# Side-chain replacements in a minibinder against a YCII-related domain protein

The target is a bacterial YCII-related domain-containing protein, and the sequence used may be one domain of it.

Target sequence: MRIICLLLLGTFLATPGFAQGNSVAGQEEPLPLPTEWETYYVMLIRPGPVVEWQNEALQELMNDHIQYQLRLQADGRAIAAGGVAPDSTAAAPLVGFTLLRASSLEEAKLWAEADPAVAAGRFSAEVRTWYVPAGRLSRRD

Starting minibinder, 64 residues: MEELLEAFEELLELVEAVEVPEDAEEPIKFPSGGIVVVVQNEAQRQQAIKAARGMIRYLREKRQ

Backbone model:
Amino acid sequence: MRIICLLLLGTFLATPGFAQGNSVAGQEEPLPLPTEWETYYVMLIRPGPVVEWQNEALQELMNDHIQYQLRLQADGRAIAAGGVAPDSTAAAPLVGFTLLRASSLEEAKLWAEADPAVAAGRFSAEVRTWYVPAGRLSRRD
Amino acid sequence: MEELLEAFEELLELVEAVEVPEDAEEPIKFPSGGIVVVVQNEAQRQQAIKAARGMIRYLREKRQ
């Protein structure tokens, strides 16, 4: 009789304990909550009110726009900048995104407005404050 | 760039003179010299005015 009890205990060990381990073996440990936050500004670029341009004027304006965005990055004022594939169903689709390291919303807006394509109305820029846990973004310095 | 400057000078006058309801059903188009400005609400009108003024200043300075 005692041997049969041990066999039943062996069967108990063969139960789908991996079902009890539905928690992954590296059970998701809580990540530490952020204690410090960094402030960045996002420049959201959409089409502006000047919708048609002479070909040469548009080429020159777009070159100046690209150079301005590159200088923002080279100067460390922008962490990243890029084009956004437009949502063809949107009335005013997002077409660009620039992540700015400014000291204030007002400064970020001045930098966005100084973009030649924004100043000329080829683009419209909206600047929003973006909060992120400290130490999450790479620096380009 | 004389033609481009004249276009934005004309566009500024036209856009300044127009009155646009906030929820206009269709955009108003202002063509001049191969440039087209569209305005559908007061916010777009103000942006177009600012853009035209900026372009006029830039083009006048570039002529110097």

The site comprises the target's loop from Pro49 to Gln54, the helix that follows, and a patch around Ala120 and Phe123. The binder lays its second strand along the loop through backbone hydrogen bonds, and both of its helices add side-chain contacts. All structures, and the direction of every change in binding, are computed predictions that no measurement has confirmed. Each mutant is made from the current lead, the best design up to that point.

## A51M

A51M, in the binder's second helix, is predicted to be strongly deleterious. Ala51 rests against target Ala120, whereas the methionine mutant cannot be placed reliably on the target. The longer side chain may not fit, though there are no dependable contacts to show it. The starting design remains the current lead.

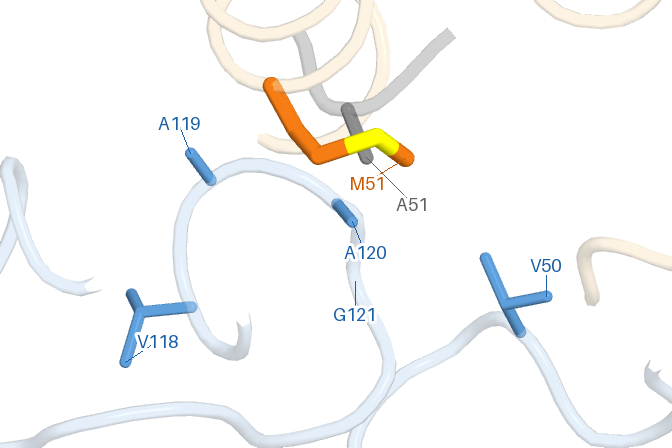
A51M near target Val50 and Val118 to Gly121, with the old side chain gray, the new one orange and target residues blue. Only one of the repeated predictions is pictured each time, with dashes for its possible hydrogen bonds; some don't hold up in repeat predictions, and the text doesn't count them.

## F8E

Replacing Phe8 in the first helix with glutamate is expected to hurt badly. The ring lies against target Val50 and Trp53, and the mutant yields no trustworthy model of the complex. A charge probably suits this hydrophobic surface poorly, and Phe8 stays.

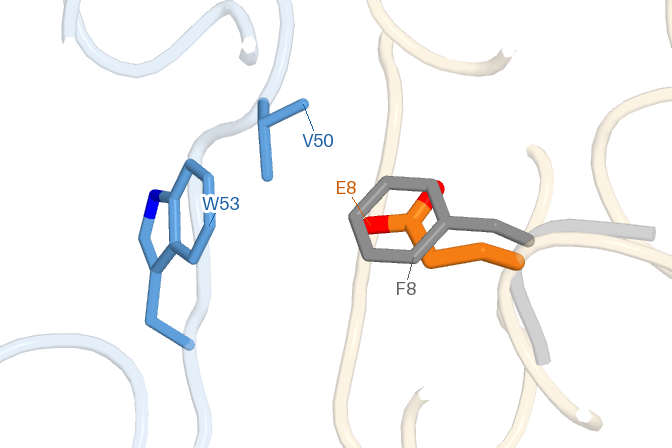
F8E beside target Val50 and Trp53.

## V38Q

V38Q, on the second strand, is predicted to be beneficial and becomes the current lead. Glutamine keeps the backbone hydrogen bond to target Pro49 and the contact with target Val51, but gives up valine's packing against that proline. A polar side chain may suit the position, although no new contact explains the gain.

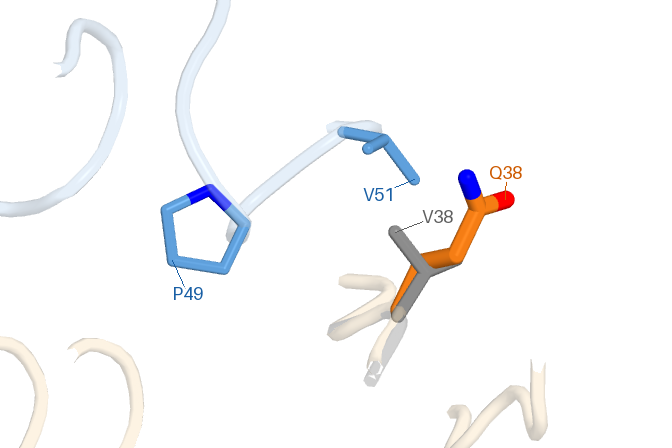
V38Q with target Pro49 and Val51.

## Y58R

Arginine in place of Tyr58, in the second helix, is expected to help and is carried forward. Tyrosine only grazes target Glu60 and Asp64, and arginine in this model only brushes target Pro116, Ala119 and Ala120. These faint contacts leave the reason for the improvement open.

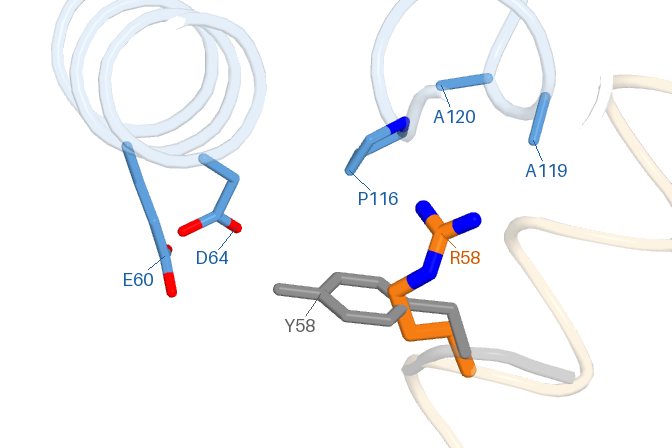
Y58R among target Glu60, Asp64, Pro116, Ala119 and Ala120.

## Q44M

The second-helix replacement Q44M is predicted to be neutral and is not kept. Both side chains just reach target Pro49, so the more hydrophobic methionine apparently finds little to cover.

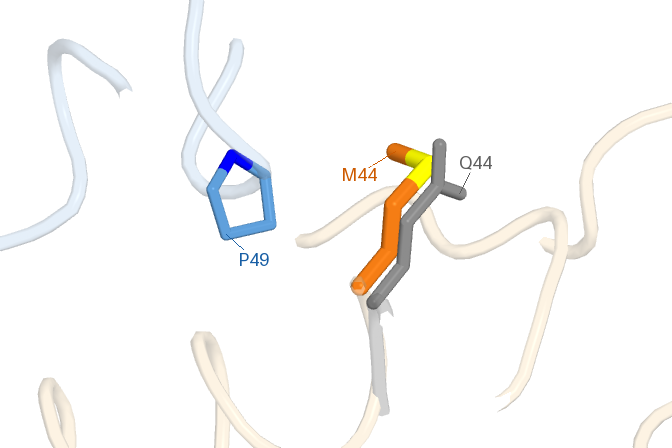
Q44M near target Pro49.

## A51I

Isoleucine at binder position 51 is expected to hurt, so alanine stays. It extends the contact with target Ala120 to Pro49 and Gly121, and binder Gly34 gains a backbone hydrogen bond to target Gln54. However, binder Gln47 and Ala48 lose their packing against target Pro49. The branched side chain seems to make room by displacing its neighbours.

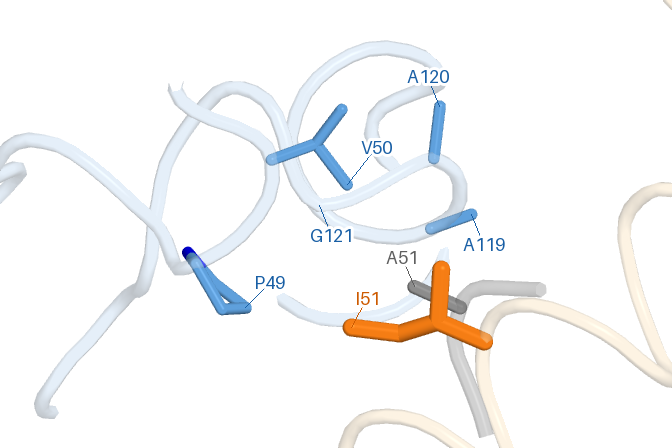
A51I with target Pro49, Val50 and Ala119 to Gly121.

## L14E

No appreciable change is predicted for L14E, in the first helix. Neither leucine nor glutamate makes lasting contact with the target, which probably explains why a new charge matters so little here. The current lead keeps Leu14.

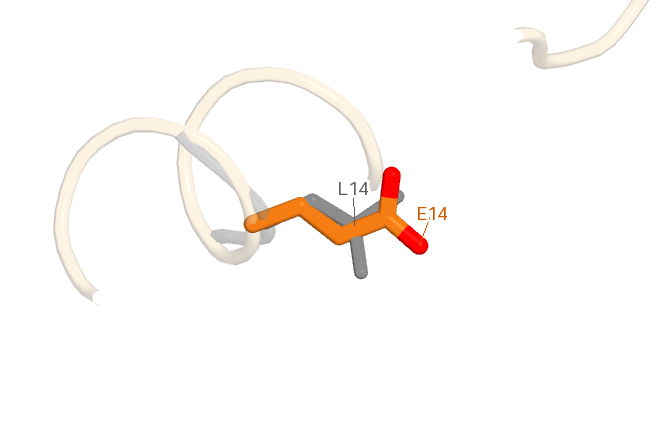
L14E, with no target residue close enough to be drawn.

## A51L

A51L is predicted to be severely deleterious and is dropped. Leucine reaches target Val50 and Gly121 as well as Ala120. Binder Val37 gains packing against target Pro49 and Val50, and binder Gly34 hydrogen-bonds to the backbone of target Gln54. As with isoleucine, though, binder Gln47 and Ala48 come away from target Pro49, suggesting that extra contacts cannot make up for a poorly seated helix.

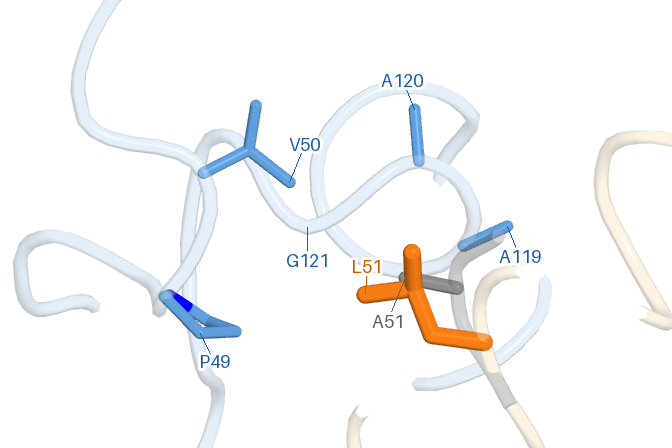
A51L with target Pro49, Val50 and Ala119 to Gly121.

## G33T

A large loss is expected from G33T, in the loop before the binder's second strand. Gly33 hydrogen-bonds through its backbone to target Gln54. Threonine hardly meets that residue, although binder Gly34 picks up a backbone bond to it. The loop may need a conformation that glycine adopts easily and a branched residue does not. Gly33 is retained.

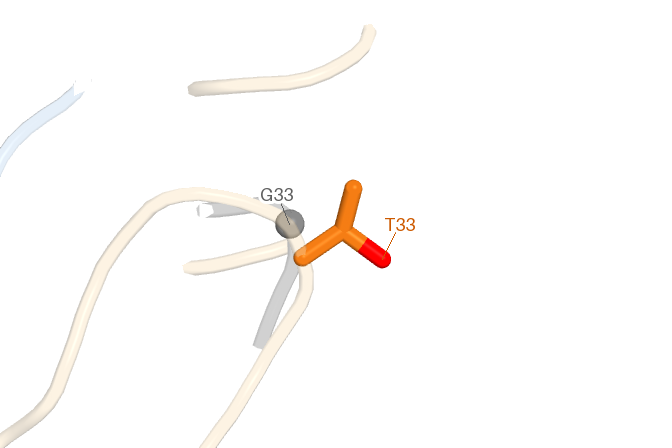
G33T, with no target residue near enough to appear.

## G54Y

G54Y, in the second helix, is predicted to be beneficial and joins the current lead. Glycine has no stable contact with the target, while tyrosine lies against target Ala119 and Ala120. Covering these small nonpolar residues plausibly outweighs the lost contact between binder Leu4 and target Ala57. Replacing a glycine may also steady the helix.

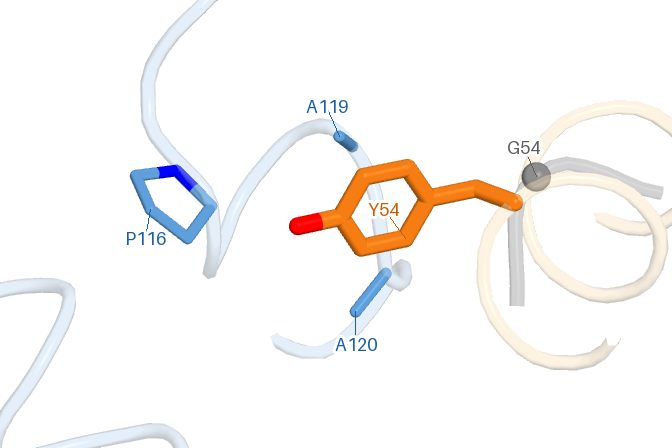
G54Y beside target Pro116, Ala119 and Ala120.

## I35Y

Exchanging Ile35 on the second strand for tyrosine is expected to hurt. Tyrosine keeps isoleucine's contact with target Trp53 and adds target Gln54, but binder Phe8 loses its hold on target Val50 and Trp53. The new ring may crowd Phe8 off this shared surface. Ile35 stays.

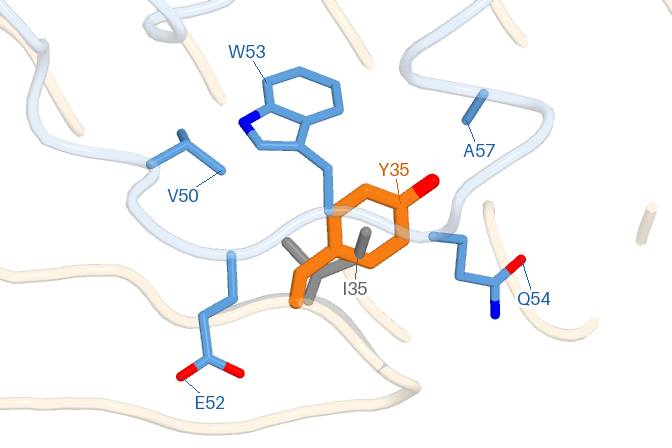
I35Y among target Val50, Glu52, Trp53, Gln54 and Ala57.

## A51Q

The prediction for A51Q is deleterious, and it is not adopted. Glutamine spreads beyond target Ala120 to Pro49, Ala119 and Gly121, and hydrogen-bonds to the backbone of target Val118. Binder Leu4 and Val37 gain contacts with target Ala57 and Val50, respectively. In exchange, binder Phe8 leaves target Val50, and binder Gln47 loses both its packing against target Pro49 and its bond to the backbone of target Phe123. Space appears limited here for polar and nonpolar side chains alike.

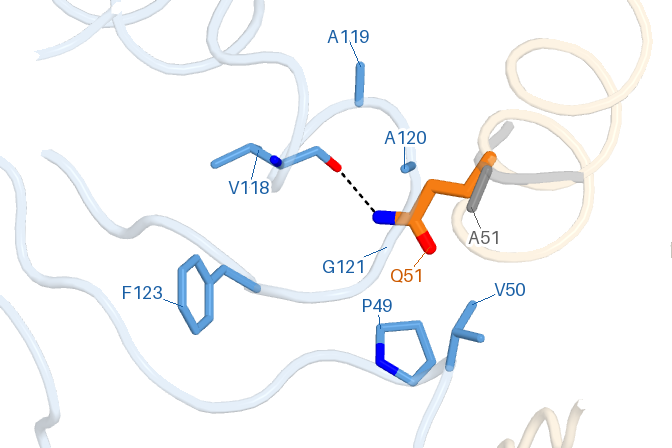
A51Q with target Pro49, Val50, Val118 to Gly121 and Phe123.

## A51G

Trimming binder Ala51 to glycine is predicted to be neutral. Glycine only skims target Ala119, Ala120 and Gly121, while binder Leu4 regains target Ala57. Being small therefore seems to matter more than alanine's own packing against target Ala120. The current lead is unchanged.

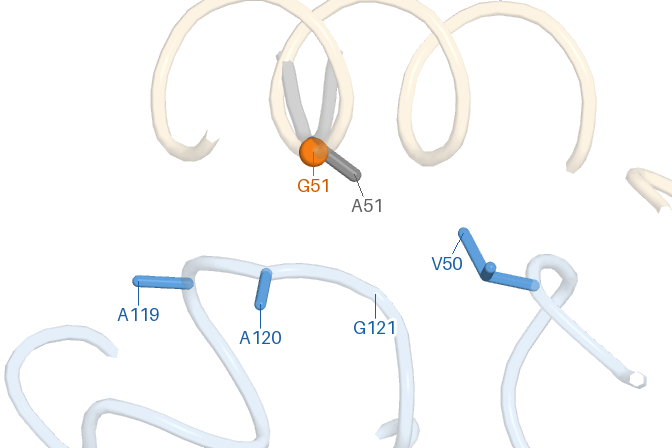
A51G near target Val50 and Ala119 to Gly121.

## Y54F

Y54F is expected neither to help nor to hurt, and the binder keeps Tyr54. Phenylalanine still covers target Ala119 and Ala120 and adds Pro116, while binder Leu4 again meets target Ala57. This suggests that the ring is the useful part of tyrosine and the hydroxyl is dispensable.

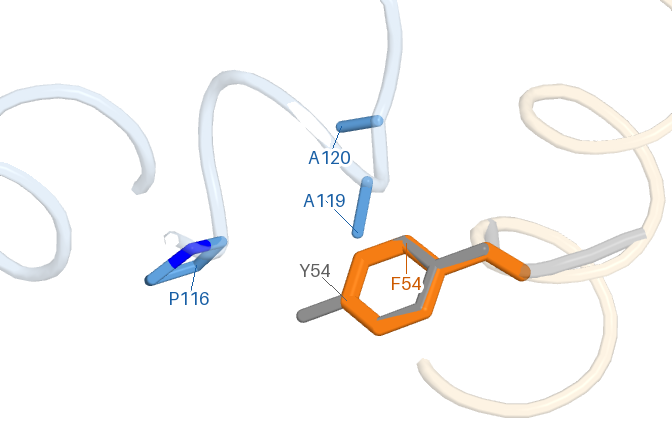
Y54F beside target Pro116, Ala119 and Ala120.

## Q38E

Glutamate in place of binder Gln38 is predicted to be neutral. The backbone bond to target Pro49 and the packing against target Val51 both persist, so the position appears to accept an amide or an acid equally well. Gln38 remains.

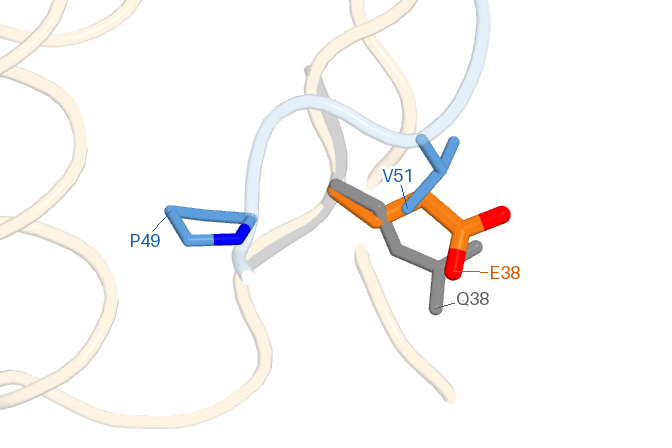
Q38E with target Pro49 and Val51.

## V36Y

On the second strand, V36Y is expected to hurt greatly and is discarded. Both residues pack against target Val51 and Glu52 and form backbone hydrogen bonds with them, and in the mutant binder Val37 also gains target Val50. The contacts do not explain the loss, although a bulky ring might strain the pairing.

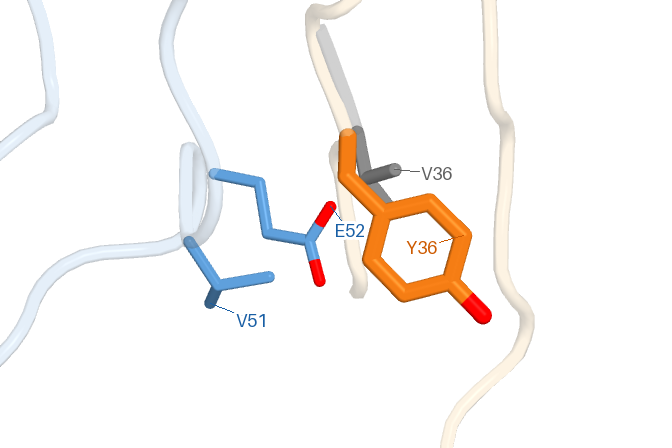
V36Y beside target Val51 and Glu52.

## V37F

V37F, on the same strand, comes out neutral in the prediction and is not carried forward. Valine lightly touches target Pro49 and Val50, whereas phenylalanine settles against Val50. Binder Phe8 loses that same target residue, and binder Leu4 regains target Ala57. One ring may simply take over part of the other's job.

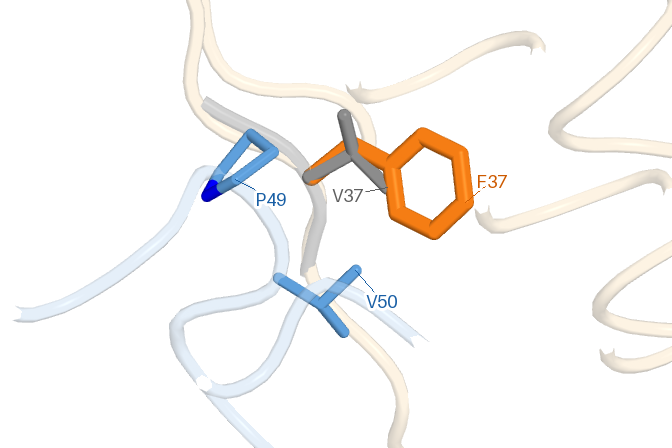
V37F near target Pro49 and Val50.

## R58D

Reversing the charge with R58D is predicted to make little difference. In the current lead, Arg58 forms a salt bridge with target Asp64. Aspartate makes no lasting target contact, while binder Leu4 recovers target Ala57. The bridge thus seems to contribute little, as is common for ion pairs exposed to water. Arg58 is kept.

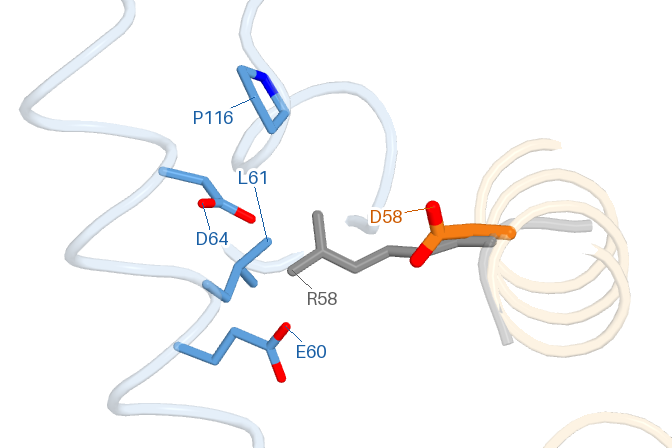
R58D among target Glu60, Leu61, Asp64 and Pro116.

## The final design: V38Q, G54Y and Y58R

The best design overall combines V38Q, G54Y and Y58R. It is predicted to bind far better than the starting design, and its interface is modelled with confidence.

Final sequence: MEELLEAFEELLELVEAVEVPEDAEEPIKFPSGGIVVQVQNEAQRQQAIKAARYMIRRLREKRQ

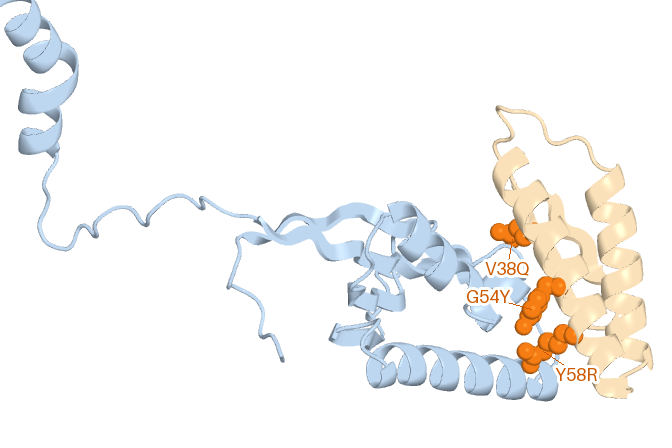
The whole final complex, with the target pale blue, the binder pale orange and the side chains that differ from the start as orange spheres.

## What this target wants from a binder

The predictions favor a strand paired with the target's loop, with binder positions 36 and 38 making backbone hydrogen bonds to target Pro49, Val51 and Glu52. Compact valine suits position 36, polar glutamine or glutamate suits position 38, and glycine suits position 33 in the preceding loop. Alongside, hydrophobic binder residues Phe8, Ile35 and Met55 gather around target Trp53.

On the second helix, the models favor alanine or glycine at position 51, close to where binder Gln47 and Ala48 meet target Pro49. An aromatic ring at position 54 covers target Ala119 and Ala120. Binder Arg58 and Lys62 pair with target Asp64 and Glu60, but position 58 does not appear to need a positive charge, and Lys62 is untested. Binder positions 14, 37 and 44 tolerate the replacements tried.

The changes predicted to be worth avoiding are side chains larger than alanine at binder position 51, glutamate at 8, threonine at 33, and tyrosine at 35 or 36. Added bulk is favored where it covers open target surface, and is generally unrewarded where it displaces neighbouring contacts.